The target is a DUF960 domain-containing protein from Bacillaceae.

Target sequence: MTEKHKSRYMTKAINEELNVKLQMTLWQLMDILALKRKDKMDYLQVFDIIVSGSRLKIINKQEHPYMVEKFININGNTITKSITVWIIDDIDKQTMLFPSDY

Starting minibinder sequence: QKLSNSKLKVFKLDGATFLRNDEYIIAFFMFKGKIIILILRFRNDNGEPEYQFFYYENEDDEDEEVELSDEELKEAKKIGKKLIKKALKAQ

Predicted starting complex, target first:
Amino acid sequence: MTEKHKSRYMTKAINEELNVKLQMTLWQLMDILALKRKDKMDYLQVFDIIVSGSRLKIINKQEHPYMVEKFININGNTITKSITVWIIDDIDKQTMLFPSDY
Amino acid sequence: QKLSNSKLKVFKLDGATFLRNDEYIIAFFMFKGKIIILILRFRNDNGEPEYQFFYYENEDDEDEEVELSDEELKEAKKIGKKLIKKALKAQ
């Protein structure tokens, strides 16, 4: 199966405020989701990252078609407050941003 | 800011599915009703290999909210590491 990677970008806010390990995690989840959903991937991917004790729960959502995936990460907590991160999937690029960057 | 852009390969071995590029390999396999996602990042910020572990439920299983125990996580991780090591040798 041939797979093409688009150029990947992040906003200044993501670069400054989101730790690198979590950034890489979200990009890896994008790769996972793209494999599963293929042409059903929506242009806006929403990631709610929820602190749950020593674990992180990452809930991915898209609207068209409506799809939700829940991921539980056990590698310890790198954030203290739950956050939302978006990835916008354009034709030739993908951009990671906070909703407030939009 | 632009990130690296590596071509992603998909393949199957021993009933597991793998995603691989120049930066990582991911194994997907079933364990106790969960889809396990074990990621081996070949070079972390310190230049060393690093494992990262996730799991998710099948989409339609309403009872899947029960989390894996610490013992079950250890077992799943062991299985996934063996799968990744075998996949890397087969490459």

All structures and effects on binding described here come from computational prediction, not from laboratory measurement.

The first variant, L73Y, changes a binder helix residue that rests against target I74. Predicted binding is essentially unchanged. Tyrosine meets the same isoleucine, so its larger ring appears to add nothing. The starting design remains the parent, the best design so far, on which the next variant is built.

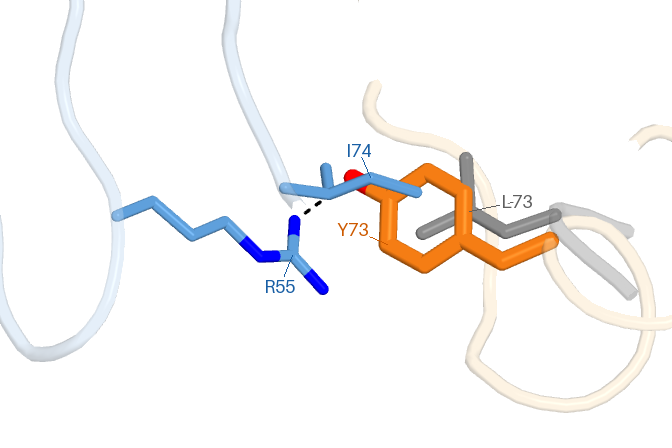
Binder mutation L73Y beside target R55 and I74, with the old side chain gray, the new one orange and target residues blue. Dashes in these pictures mark polar contacts in a single prediction; the text follows the consensus of the predictions, so the two can differ.

In D45L/F53S/E59L/E67I, three loop residues change: D45 grazes target V20, E59 lies near the like-charged target E69, and E67 forms a salt bridge with target R55. F53, in binder strand 5, meets target I74 through packing and backbone hydrogen bonding. The variant ranks level with the parent, which is kept. L59 packs against target V68, L45 and I67 make only glancing contacts, and S53 preserves the backbone pairing. Relief of repulsion may offset the lost salt bridge.

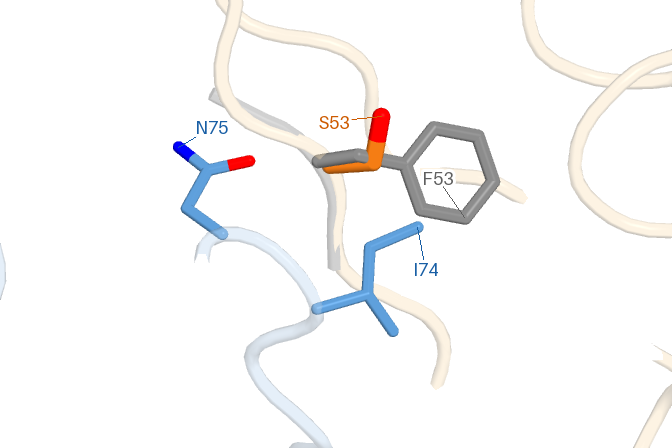
Binder mutation F53S with target I74 and N75.

S6Q lengthens a loop residue that only brushes target H5. The calculation shows no real preference, and serine stays. Glutamine is just as peripheral, which probably explains the result, although binder Y55 gains a hydrogen bond to target R55.

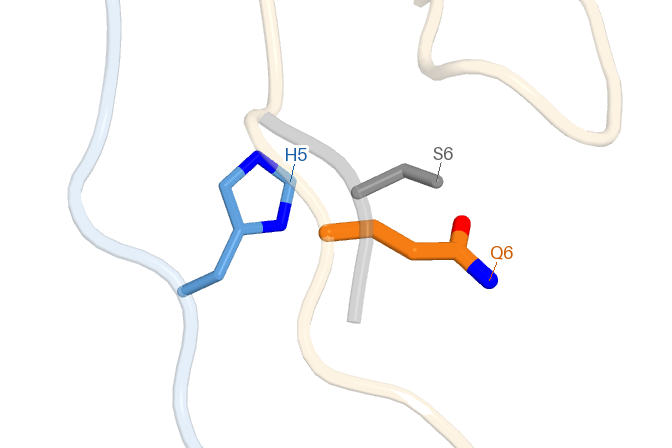
Binder mutation S6Q near target H5.

L3F/L19R/Y56F/L68I spans the interface. In the binder's loops, L3 lies against target R8, M10 and W27, and the L68 backbone bonds to target R55. In its strands, L19 covers target I32 and L35, and Y56 meets target F71. Predicted binding is reduced, and the variant is dropped. The binder cannot be placed reliably, so no new contacts can be read. A charged arginine against a hydrophobic patch is one plausible cause, and crowding at position 3 is another.

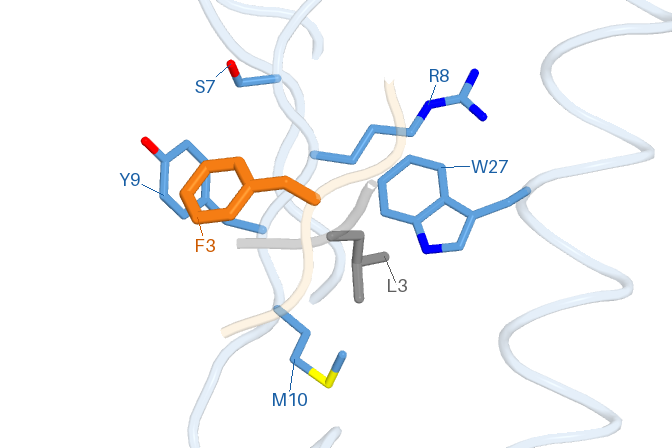
Binder mutation L3F among target R8, Y9, M10 and W27.

F54N/S69Q replaces a strand 5 phenylalanine lying against target T25 and N73, along with a loop serine that has no stable partner. The modelled interface improves, and this variant becomes the parent. N54 hydrogen bonds to target N73, while Q69 only skims target R55. Binder E57 also gains a salt bridge to target K57, and the repulsion at binder E59 disappears. An amide plausibly suits the polar surroundings of position 54 better than a ring, though this pair alone cannot assign the credit.

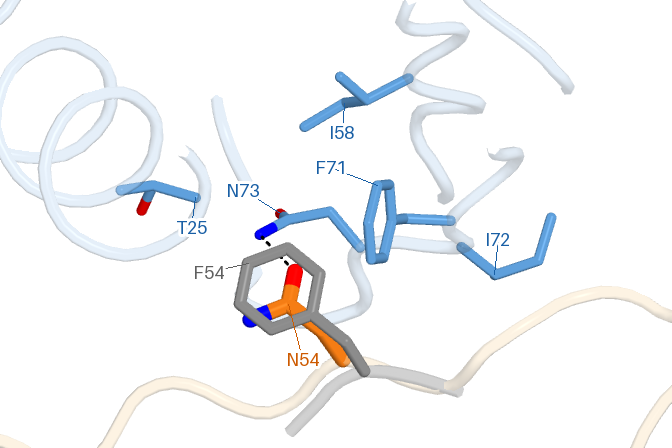
Binder mutation F54N with target T25, F71 and N73.

L19M/Y55F alters the strand 2 leucine over target I32 and L35 and the strand 5 tyrosine against target I72 and I74. The variant is predicted to bind more weakly and is set aside. M19 keeps both partners. F55 retains its backbone pairing with target I72 but loses I74, and binder contacts with target V20, K21 and T25 lapse. Either methionine's flexibility or the missing hydroxyl could be responsible.

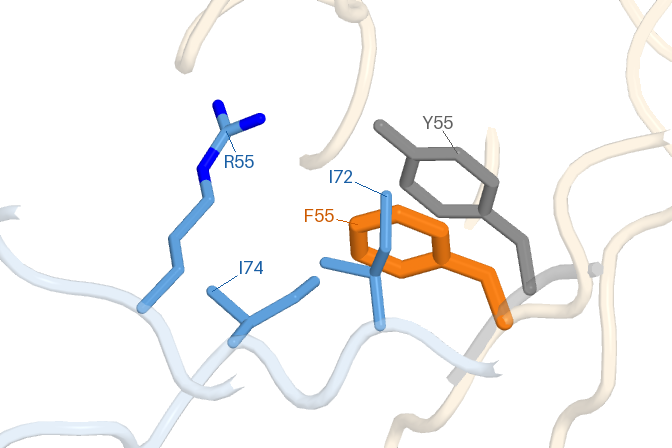
Binder mutation Y55F beside target R55, I72 and I74.

I39S acts on strand 4, where isoleucine presses against Q28 of a target helix. Predicted binding is improved, and S39 is carried forward. Serine hydrogen bonds to that glutamine, while binder Y24 and I26 gain packing against target M24 and Q28, respectively. A small hydroxyl group probably both satisfies the amide and lets its neighbors approach the helix.

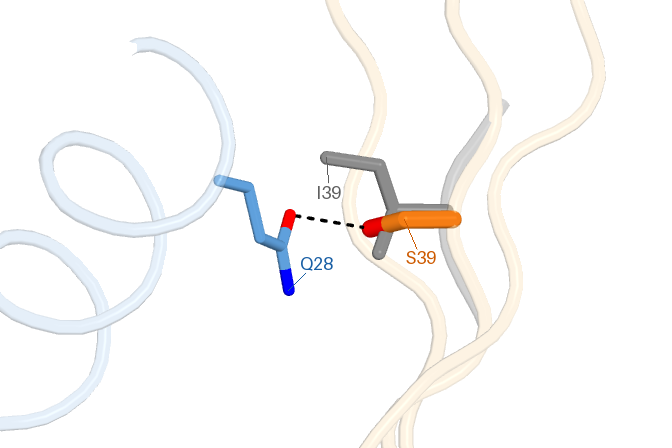
Binder mutation I39S facing target Q28.

Q52T/N54F/Y56V/Q69S mainly concerns strand 5. There Q52 hydrogen bonds to target K21, T25 and Q28, N54 bonds to target N73, and Y56 touches target F71; loop residue Q69 grazes target R55. The ranking hardly moves, so the parent stands. T52 makes only faint contacts, F54 packs against target T25, L29 and N73, V56 still reaches target F71, and S69 has no lasting partner. A neutral total like this can conceal opposing effects.

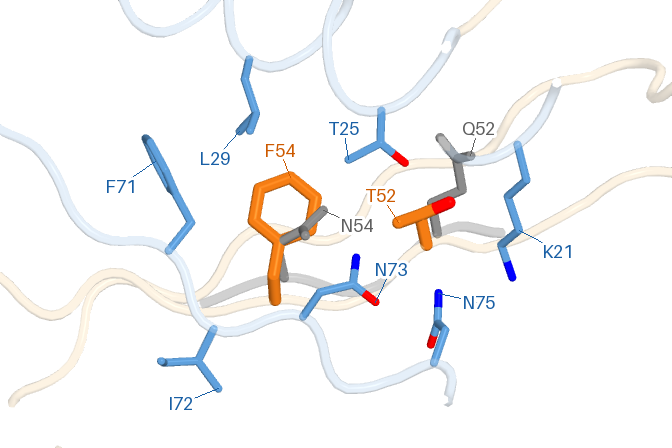
Binder mutations N54F and Q52T with target K21, T25, L29 and N73.

Y24K/N54S changes a strand 3 tyrosine that hydrogen bonds to target R8 and D31 and lies against target M24 and Q28, together with the asparagine bonded to target N73. The variant ranks far lower and is discarded. S54 keeps its hydrogen bond, whereas K24 offers only a salt bridge to target D31. The tyrosine is therefore the likelier loss, since a charge pair may not replace a ring that both packs and bonds, but neither mutation is tested alone.

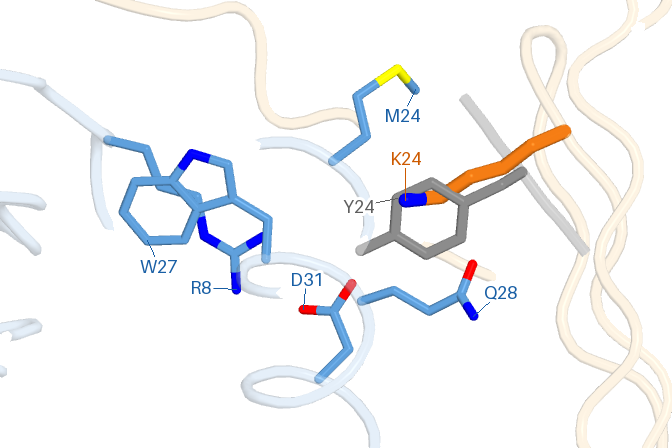
Binder mutation Y24K among target R8, M24, Q28 and D31.

F28I, also in strand 3, replaces a ring that contacts target I32. The calculation favors this variant, making it the parent. I28 touches the same residue, and binder Q52 loses its hydrogen bond to target T25. These contacts do not explain the gain, though a smaller aliphatic group may fit the helix more comfortably.

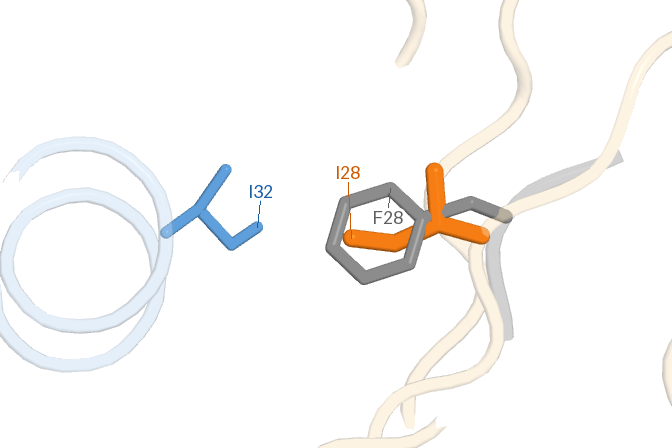
Binder mutation F28I against target I32.

Two loop positions change in D45E/Q69S: D45 rests on target V20, and Q69 just reaches target R55. Predicted binding stays about the same, and neither mutation is kept. Both new residues reproduce the old contacts, suggesting that length matters little here. A new salt bridge from binder E50 to target K21 brings no evident benefit.

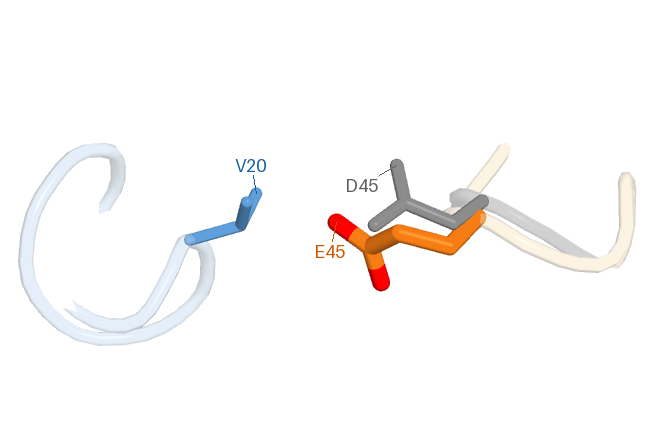
Binder mutation D45E beside target V20.

K2I/L8Q lies in the binder's N-terminal loop, where K2 touches target Y9 and L8 touches target H5 and D31. It ranks alongside the parent and is not adopted. Q8 hydrogen bonds to target H5 and the backbone of target E3, but I2 makes little contact and binder L19 leaves target I32 and L35. The polar gains may simply balance the lost packing.

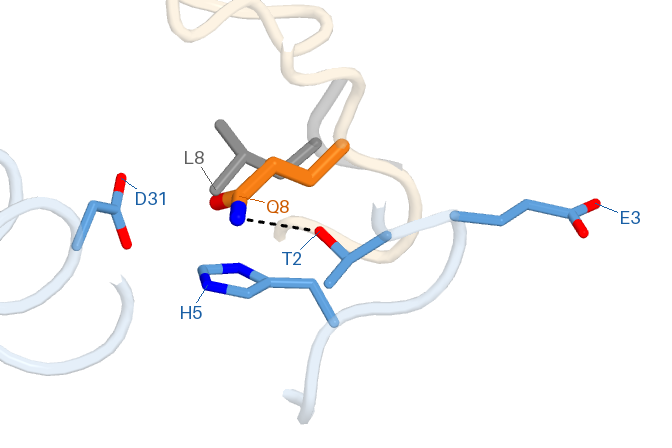
Binder mutation L8Q with target E3, H5 and D31.

L73A trims the helix residue resting on target I74. The modelled interface is about as good as before, so the parent is retained. Alanine scarcely reaches the isoleucine. As tyrosine is also tolerated here, this contact seems to contribute little.

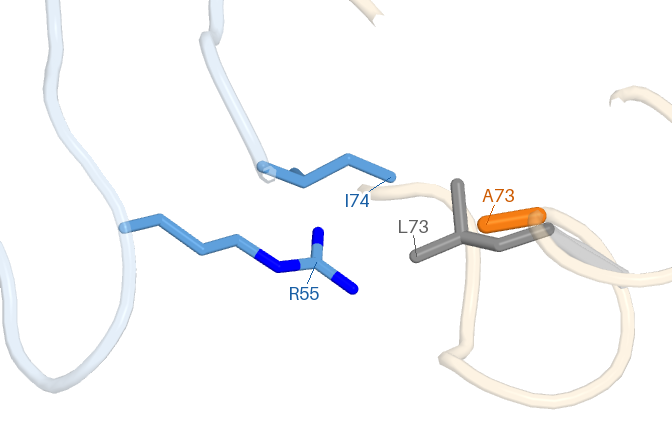
Binder mutation L73A near target R55 and I74.

K2S/L8K/F53P/E59F changes the loop residues touching target Y9, H5 and D31, the strand 5 residue paired with target I74, and a loop glutamate grazing target V68. The modelled interface deteriorates, and the variant is rejected. S2 keeps its contact and K8 forms salt bridges with target E3 and D31, but F59 finds no steady partner and binder L19 again loses its packing. P53 no longer pairs with target I74. Proline lacks the backbone NH that serine retains at this position, making it a likely, though unisolated, cause.

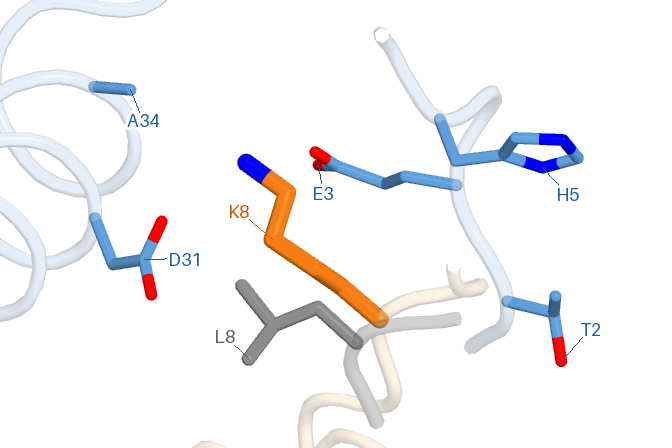
Binder mutation L8K with target E3, H5 and D31.

E67W replaces a loop glutamate salt-bridged to target R55. Predicted binding is effectively unchanged, and E67 stays. Tryptophan lies against target S52, R55 and I72, so its broad surface apparently compensates for the charge pair.

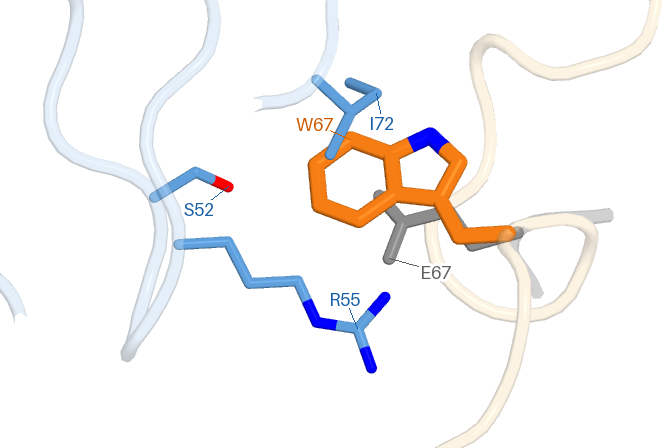
Binder mutation E67W beside target S52, R55 and I72.

Q52T/Y56V/Q69S/L73A removes a strand 5 glutamine that bonds to target K21 and Q28 and touches target N75. It also shortens the residues next to target F71, R55 and I74. The variant ranks higher, and all four mutations enter the parent. T52 packs against target T25, V56 holds target F71, and S69 and A73 make marginal contacts. Binder N5 gains hydrogen bonds to target H5 and K6. Because Q69S and L73A appear in neutral variants, the strand-favoring, β-branched threonine and valine are the likelier contributors.

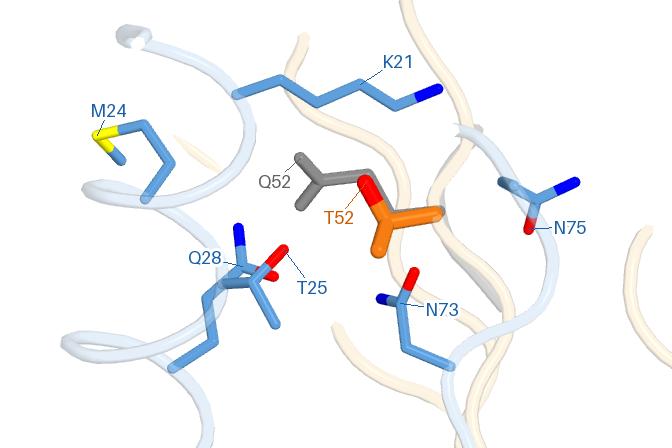
Binder mutation Q52T among target K21, T25, Q28 and N75.

N54F alone exchanges the strand 5 asparagine bonded to target N73. It is disfavored by the calculation, so N54 remains. The ring packs against target T25, I72 and N73, but the side-chain hydrogen bond is gone, as are the bonds just gained by binder N5. This supports a preference for polar pairing over bulk here, and suggests that N54F masks a gain when combined with Q52T/Y56V/Q69S.

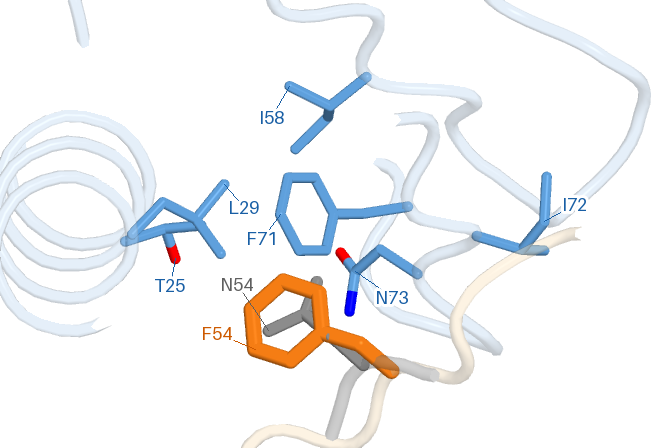
Binder mutation N54F with target T25, I72 and N73.

R41Q removes the charge from a strand 4 residue lying against target M24. The variant ranks about equally and does not replace the parent. Glutamine meets the same methionine, implying that this contact needs side-chain surface more than charge.

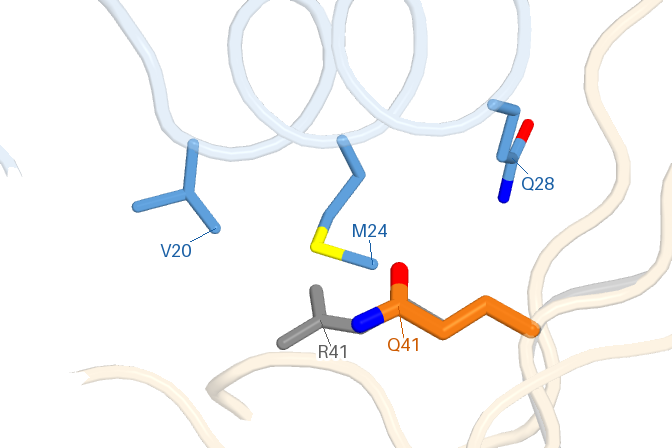
Binder mutation R41Q near target V20, M24 and Q28.

The best design overall carries F28I/I39S/Q52T/F54N/Y56V/L73A and is predicted to bind much more tightly than the start, with a confidently modelled interface.

Final sequence: QKLSNSKLKVFKLDGATFLRNDEYIIAIFMFKGKIIILSLRFRNDNGEPEYTFNYVENEDDEDEEVELSDEEAKEAKKIGKKLIKKALKAQ

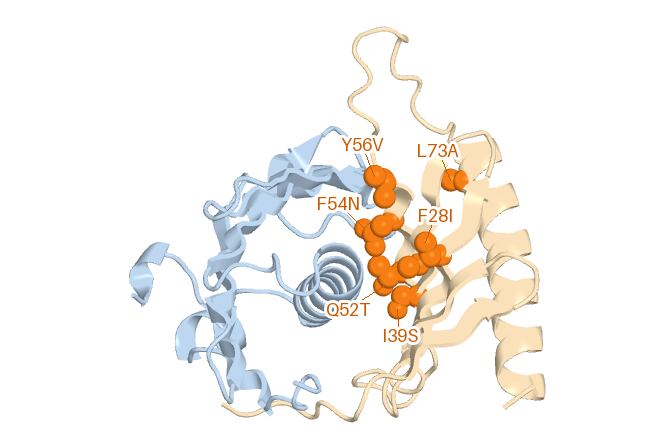
The final complex, with the target pale blue, the binder pale orange and side chains that differ from the start as orange spheres.

The predictions favor a binder that pairs backbones with the target in two places: binder Q1 and L3 with target M10 and R8, and binder F53, Y55 and E57 with target I74, I72 and K70. Aliphatic side chains at binder positions 10, 19, 26, 28 and 37 cover the patch around target I32 and L35, with isoleucine preferred to phenylalanine at 28. Target amides are best met by compact polar partners, binder S39 for target Q28 and binder N54 for target N73. The favored designs keep Y24, which both packs and hydrogen bonds, and the best has β-branched residues at 52 and 56.

Binder positions 6, 41, 45, 67 and 73 tolerate the substitutions tried. The calculations argue most directly against phenylalanine at 28 or 54 and isoleucine at 39. With less certainty, because these occur only in combinations, they also discourage lysine at 24, proline in the paired strand, and replacing the leucine at 19.